The target is a bacterial SEFIR domain-containing protein.

Target sequence: MNSKTIRRPKVFISYCWTSPEHEEWVLDLAIRLSEGNGIEVVLDKWDLKEGQDKYAFMESMVTSEEIDRVLIICDSGYQIKADKRTGGVGDETQIITPNVYSDTNQEKFIPIVAERDKEGNAFIPAYVKNRIYIDLSKEETFEENYETLLRNIMKAPKYKKPPLG

Starting minibinder: QSIYAQKQEVLPKQRELYRALRVLFLLIIRSDGPRAEAYRARQKEVAEELREKRRQMRALRRRQ

The predicted pose of the binder on its target:
């Protein structure tokens, strides 16, 4: 019984280095999760050390029992690379590959929509297309959806009973 | 006033709002009925202020 043991949730954020603006958006989310909510955040850009195998790093994060959730930041760059990898083309290391995704407990992954195109369509990789995602792309709904993300990360009971009281 | 200096005026306010929203979230999940509704109303006010700070930060980043 570990409901009384307090530890920081630990979250890995997988994102593509699509643009400086996107990288800053991801950084702001990471800062808010860590400084605002006390969540331990791991980023591949922050924590992948020079000389480390990028694929092994990603696989270790996805399979690690220390990582509670993996956030898949769905933007245009992420979708393009993930879908290319699904088709067996290219050697991409910025994204979680379809094989690693399919071999892992699906509850661990949270697809997050970071942006939409001009028609309002999200950039969701094929391998997560049928998953329920959290939409952080719209200013007017950001806070409501951020709370949904927090509840998932903290495993808050849907019947309003937090682990500690 | 430099872009850097303007960011340094906004960032502490933004971080304060993150902390307020954290406190409100914890209060909401421990409450029900009218108490939870009161915390939700305050949460909406803080969220609107945070949206304004985020807009300010985005504008400053575009000017860099």
């Amino acid at each position: 019984m570990n409901s009384k043991t307090i530890r920081r949730p630990k979250v890995f954020i997988s994102y593509c280095w699509t643009s400086p603006e996107h990288e800053e958006w991801v950084l702001d989310l990471a800062i808010r999760l860590s400084e605002g909510n006390g969540i331990e955040v791991v980023l591949d850009k922050w924590d992948l050390k020079e000389g480390q195998d990028k694929y092994a790093f990603m696989e270790s994060m996805v399979t690690s029992e220390e990582i509670d959730r993996v956030l898949i930041i769905c933007d245009s760059g992420y979708q393009i690379k993930a879908d290319k990898r699904t088709g067996g083309v290219g050697d991409e290391t910025q994204i979680i590959t379809p094989n690693v995704y399919s071999d892992t407990n699906q509850e661990k992954f949270i697809p997050i929509v970071a942006e939409r195109d001009k028609e309002g369509n999200a950039f969701i990789p094929a391998y997560v297309k049928n998953r329920i995602y959290i939409d952080l792309s719209k200013e007017e709904t950001f806070e409501e959806n951020y709370e949904t993300l927090l509840r998932n990360i903290m495993k808050a009971p849907k019947y309003k009973k937090p682990p500690l009281g | 006033q430099s872009i850097y200096a303007q960011k340094q005026e906004v960032l502490p306010k933004q971080r304060e709002l993150y902390r307020a929203l954290r406190v409100l979230f914890l209060l909401i999940i421990r409450s029900d009925g009218p108490r939870a509704e009161a915390y939700r109303a305050r949460q909406k006010e803080v969220a609107e202020e945070l949206r304004e700070k985020r807009r300010q930060m985005r504008a400053l980043r575009r000017r860099q």

All structures and binding outcomes here are computed predictions, not measurements.

## Variant 1

What does Lys7Gln do to the starting binder?

It is predicted to be beneficial and becomes the baseline. Neither side chain contacts the target steadily, so the effect is presumably indirect. The pose shifts: binder Tyr18 gains packing against target Ile31, Glu35 and Gly36 but loses its hydrogen bond to Asp28, while binder Arg15 loses its salt bridge to Glu35.

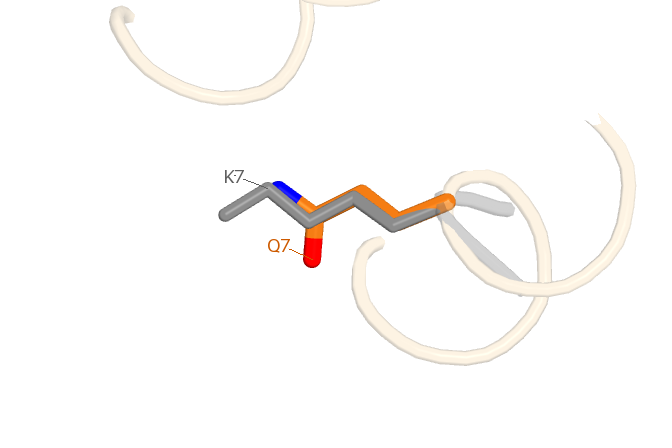
Lys7Gln, with the old side chain gray and the new orange; target residues, blue in close-ups, are too distant to appear. Only one of the repeated predictions is pictured each time, with dashes for its possible hydrogen bonds; the discussion ignores those that don't recur across predictions.

## Variant 2

How does Ile28Ala + Arg51Tyr compare with the baseline?

Predicted binding is greatly reduced, and no reliable pose emerges. Binder Ile28 only grazes the target, whereas Arg51, on the binder's second helix, packs against target Glu139 and pairs with Glu143. Losing a positive charge beside these acids is a plausible cause, though neither replacement is tested alone.

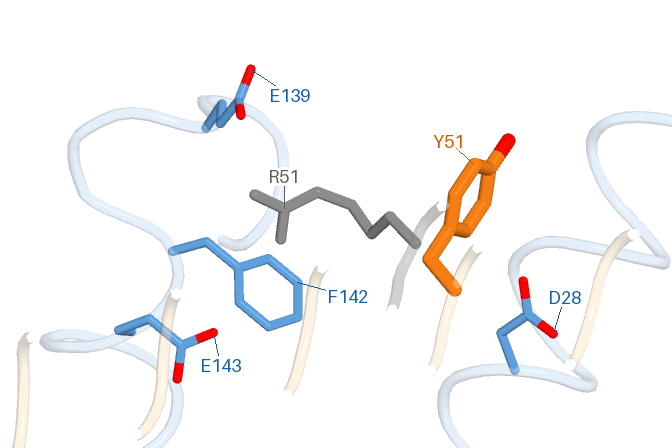
Arg51Tyr with target Asp28, Glu139, Phe142 and Glu143.

## Variant 3

What follows from Arg54Gln + Arg61Lys?

The pair is predicted to be about neutral, so the baseline stays. Binder position 54 loses its salt bridge to target Asp28 but still packs there, and Lys61 brushes target Glu24. A new salt bridge from binder Arg55 to target Glu139 may offset the loss.

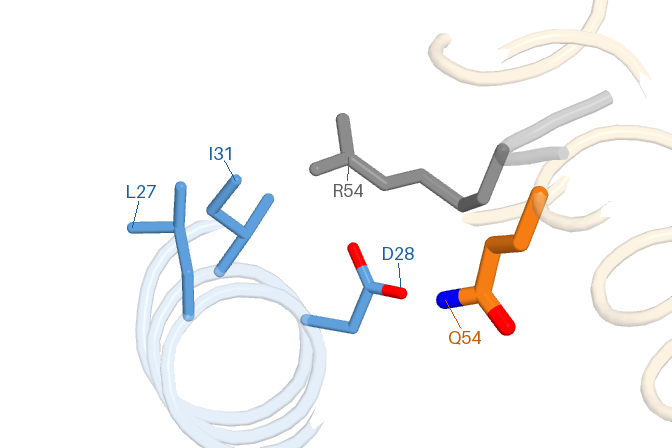
Arg54Gln with target Leu27, Asp28 and Ile31.

## Variant 4

What is the effect of Gln43Phe?

This variant is predicted to bind far more weakly. Binder Gln43 only lightly touches target Arg32 and Glu143, and phenylalanine leaves no dependable pose. The ring may fit poorly among its present neighbors, but the contacts do not explain the drop.

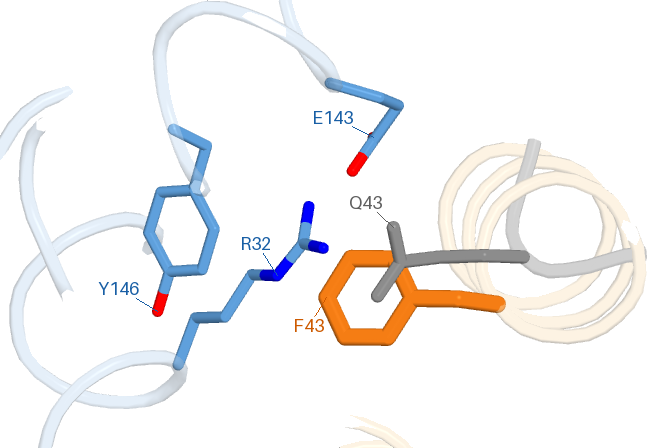
Gln43Phe with target Arg32, Glu143 and Tyr146.

## Variant 5

How does Ala47Gly + Arg58Phe fare?

Predicted binding is improved, making this the baseline. Binder position 58 trades salt bridges with target Glu24 and Asp28 for packing against Glu21 and Glu24, whose carbon stems can support a ring. Gly47 keeps only light contact with target Arg32 and Glu143, while binder Leu21 and Leu50 gain packing on target Gly36 and Arg32, respectively. Either replacement could be responsible.

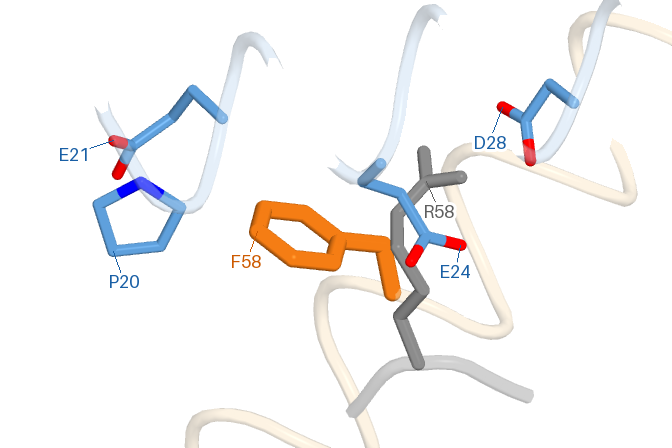
Arg58Phe with target Pro20, Glu21, Glu24 and Asp28.

## Variant 6

What happens with Tyr18Val + Glu48Tyr + Arg51Glu + Arg62Ile?

The set is predicted to be strongly deleterious. The binder moves elsewhere, with its Glu51 against target Ile95. Tyr18's packing on target Ile31, Arg32, Glu35 and Gly36 is gone, as are Arg51's salt bridges to target Glu139 and Glu143. Those acids would be expected to repel Glu51, although blame cannot be assigned to one replacement.

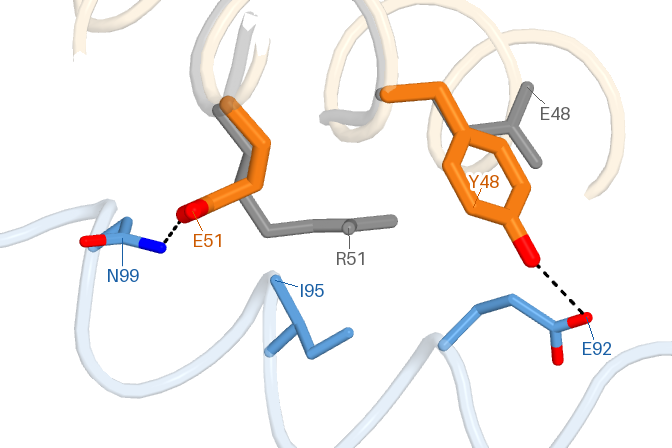
Arg51Glu and Glu48Tyr with target Glu92, Ile95 and Asn99.

## Variant 7

Where does Arg22Lys + Gln43Val + Leu50Ile + Arg54Ala lead?

Predicted binding is sharply reduced, with no trustworthy pose. In the baseline, binder Arg22 hydrogen-bonds to the target backbone at Ser34, Glu35 and Gly36. Binder Gln43 bonds to target Glu147, Leu50 packs on Arg32, and Arg54 pairs with Glu24 and Asp28. Lysine keeps the charge but may not reproduce arginine's hydrogen bonding, one of several possible causes.

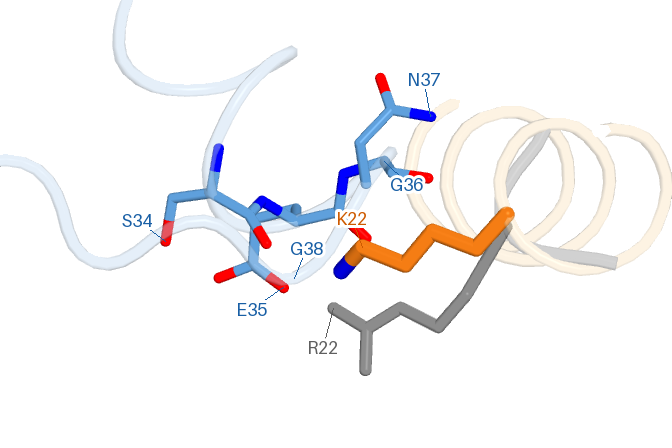
Arg22Lys with target Ser34 through Gly38.

## Variant 8

What does Tyr18Lys do alone?

It is predicted to bind much more weakly. Tyr18, on the binder's first helix, covers target Ile31, Arg32, Glu35 and Gly36, whereas Lys18 merely grazes target Asn99 and Val100 in a different pose. This suggests that the original patch prefers hydrophobic bulk to a flexible, charged side chain.

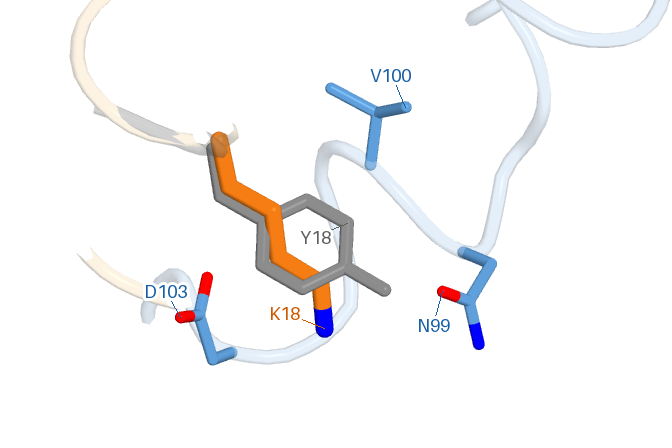
Tyr18Lys with target Asn99, Val100 and Asp103.

## Variant 9

How does Arg22Thr + Arg40Asn perform?

Predicted binding is heavily reduced. The binder relocates, placing its Thr22 against target Val62 and Phe109. Arg22's hydrogen bonds to the target backbone disappear, along with Arg40's salt bridge to target Glu147. The shorter, neutral side chains probably cannot maintain these anchors.

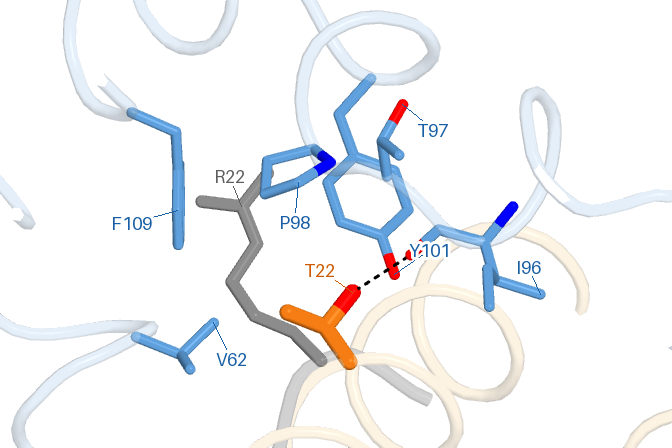
Arg22Thr with target Val62, Pro98, Tyr101 and Phe109.

## Variant 10

What comes of Tyr18Leu + Arg54Gln?

This variant is predicted to bind more tightly and becomes the baseline. Binder Leu18 keeps the packing on target Ile31, Arg32 and Glu35, so a ring seems unnecessary. Gln54 gives up salt bridges but still rests on target Asp28. Binder Arg22 gains packing on target Asn37 and loses its bond to Ser34. Arg54Gln's earlier, neutral pairing hints that leucine helps, without isolating it.

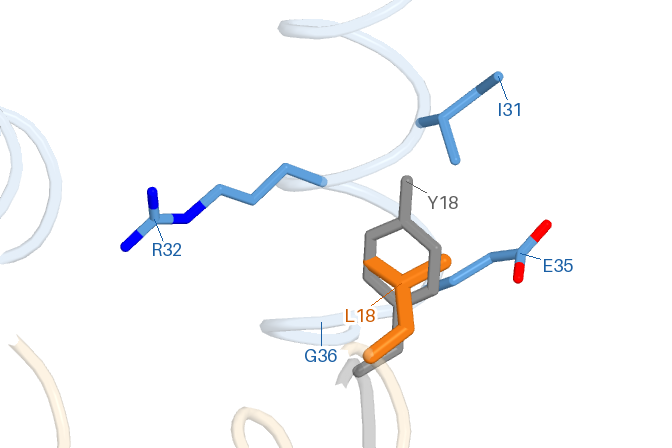
Tyr18Leu with target Ile31, Arg32, Glu35 and Gly36.

## Variant 11

How does Arg22Val + Arg51Glu + Gln54Arg + Arg61Gln compare?

The combination is predicted to be deleterious. In a new pose, binder Val22 lies against target Val62, Pro98 and Tyr101, and the other replaced positions make no steady contact. Losing Arg22's packing on target Gly36 and Asn37, and the salt bridges of Arg51 and Arg61, plausibly destabilizes the original pose.

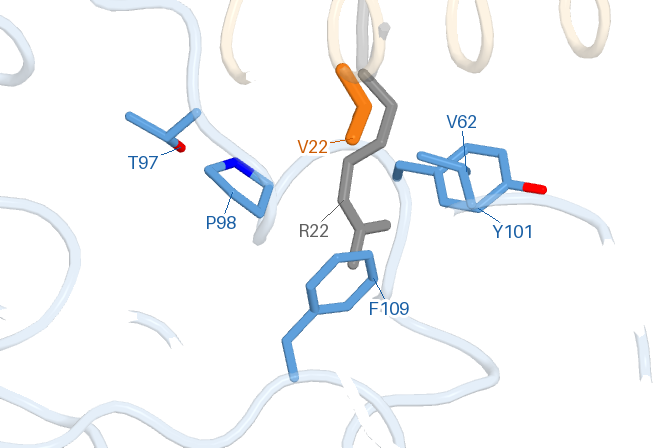
Arg22Val with target Val62, Pro98, Tyr101 and Phe109.

## Variant 12

What results from Gln14Ile + Arg35Glu + Gln43Phe + Glu48Ala?

Predicted binding is improved, and all four enter the baseline. Binder positions 14 and 35 lack steady contact before and after. Phe43 packs against target Tyr146 and Leu150, natural hydrophobic partners. Ala48 makes a backbone hydrogen bond to target Glu143 and removes a negative charge beside it.

Gln43Phe alone was predicted to be strongly deleterious in variant 4, so context matters. Perhaps Gly47, one helical turn away, now allows a closer fit, but no variant isolates this.

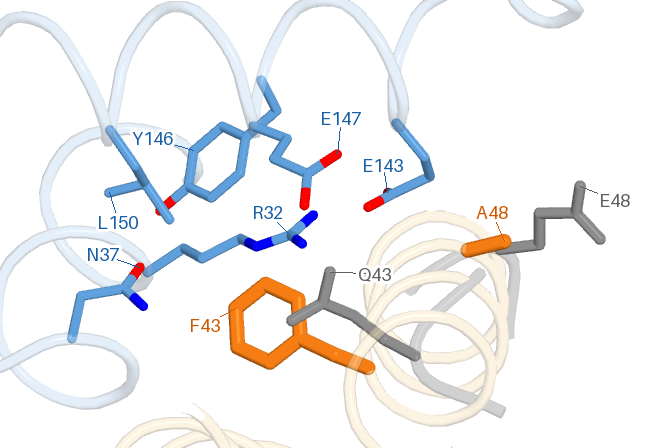
Gln43Phe and Glu48Ala with target Arg32, Glu143, Tyr146 and Leu150.

## Variant 13

What is the outcome of Leu21Phe + Phe58Met?

This variant is predicted to bind more weakly. Binder Phe21 extends leucine's contact with target Arg32 to Gly36, Asn37 and Tyr146, but binder Phe25 loses Asn37. Met58 retains target Glu24 while giving up Pro20 and Glu21. Crowding at position 21 or poorer coverage at 58 may outweigh the added contacts.

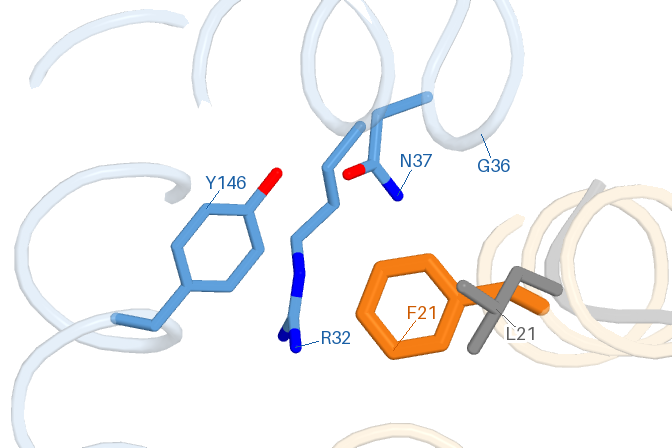
Leu21Phe with target Arg32, Gly36, Asn37 and Tyr146.

## Variant 14

What does Leu18Lys do?

Predicted binding is reduced. Binder Lys18 forms a salt bridge with target Glu35 but loses leucine's packing on Ile31. Together with Tyr18Lys, this suggests that covering the hydrophobic Ile31 is worth more than pairing with the neighboring acid.

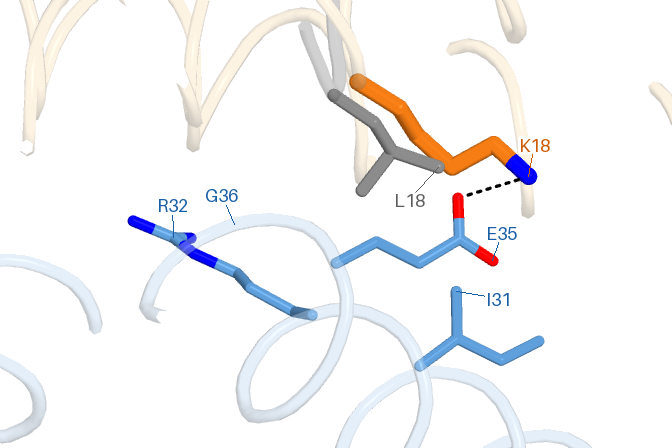
Leu18Lys with target Ile31, Arg32, Glu35 and Gly36.

## Variant 15

How does Gly47Ser + Arg51Leu fare?

The pair is predicted to be highly deleterious, leaving no credible pose. Leucine cannot replace binder Arg51's salt bridges to target Glu139 and Glu143, and serine adds bulk where Gly47 skims target Arg32 and Glu143. Either could contribute.

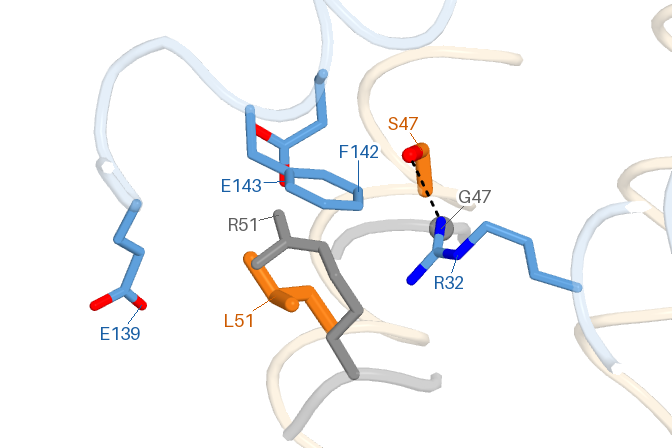
Arg51Leu and Gly47Ser with target Arg32, Glu139, Phe142 and Glu143.

## Variant 16

What happens with Arg22Ser + Gln54Asn?

It is predicted to bind more weakly. The binder docks differently, its Ser22 hydrogen-bonding to target Tyr127 and its Asn54 to Tyr101. These bonds apparently do not compensate for leaving the original site, where the longer Arg22 packs on target Gly36 and Asn37, and Gln54 on Asp28.

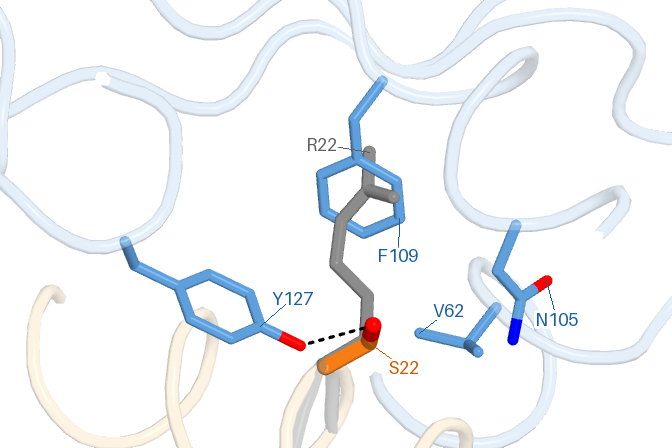
Arg22Ser with target Val62, Asn105, Phe109 and Tyr127.

## The resulting design

Variant 12 is the best overall, with a confidently modelled interface and far tighter predicted binding than the start. It carries Lys7Gln + Gln14Ile + Tyr18Leu + Arg35Glu + Gln43Phe + Ala47Gly + Glu48Ala + Arg54Gln + Arg58Phe.

Final sequence: QSIYAQQQEVLPKIRELLRALRVLFLLIIRSDGPEAEAYRARFKEVGAELREKQRQMFALRRRQ

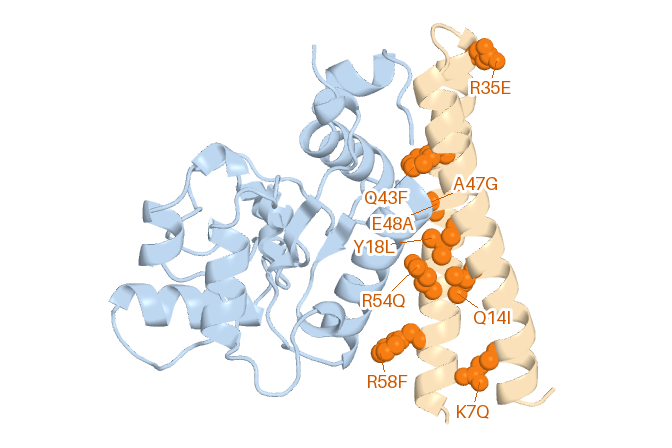
The whole final complex, target pale blue and binder pale orange, with side chains that differ from the start as orange spheres.

## What this target wants

The predictions favor hydrophobic packing combined with positive charges facing the target's glutamates. On the binder's first helix, Leu18 covers target Ile31, Leu21 rests on Arg32, Arg22 lies against Gly36 and Asn37, and Phe25 meets Met154. On the second, Leu50 also packs on target Arg32, Phe58 covers Pro20, Glu21 and Glu24, and Phe43 meets Tyr146 and Leu150, though that ring is favored only in the later background, which includes small residues at 47 and 48.

Binder Arg51 pairs with target Glu139 and Glu143, supported by salt bridges from binder Arg40, Lys44, Arg55, Arg61 and Arg62. Position 54 can do without its charge.

The predictions argue against lysine at binder position 18 and against replacing Arg22 or Arg51. Every variant lacking either arginine is predicted to bind more weakly and loses the pose, although each also carries other replacements.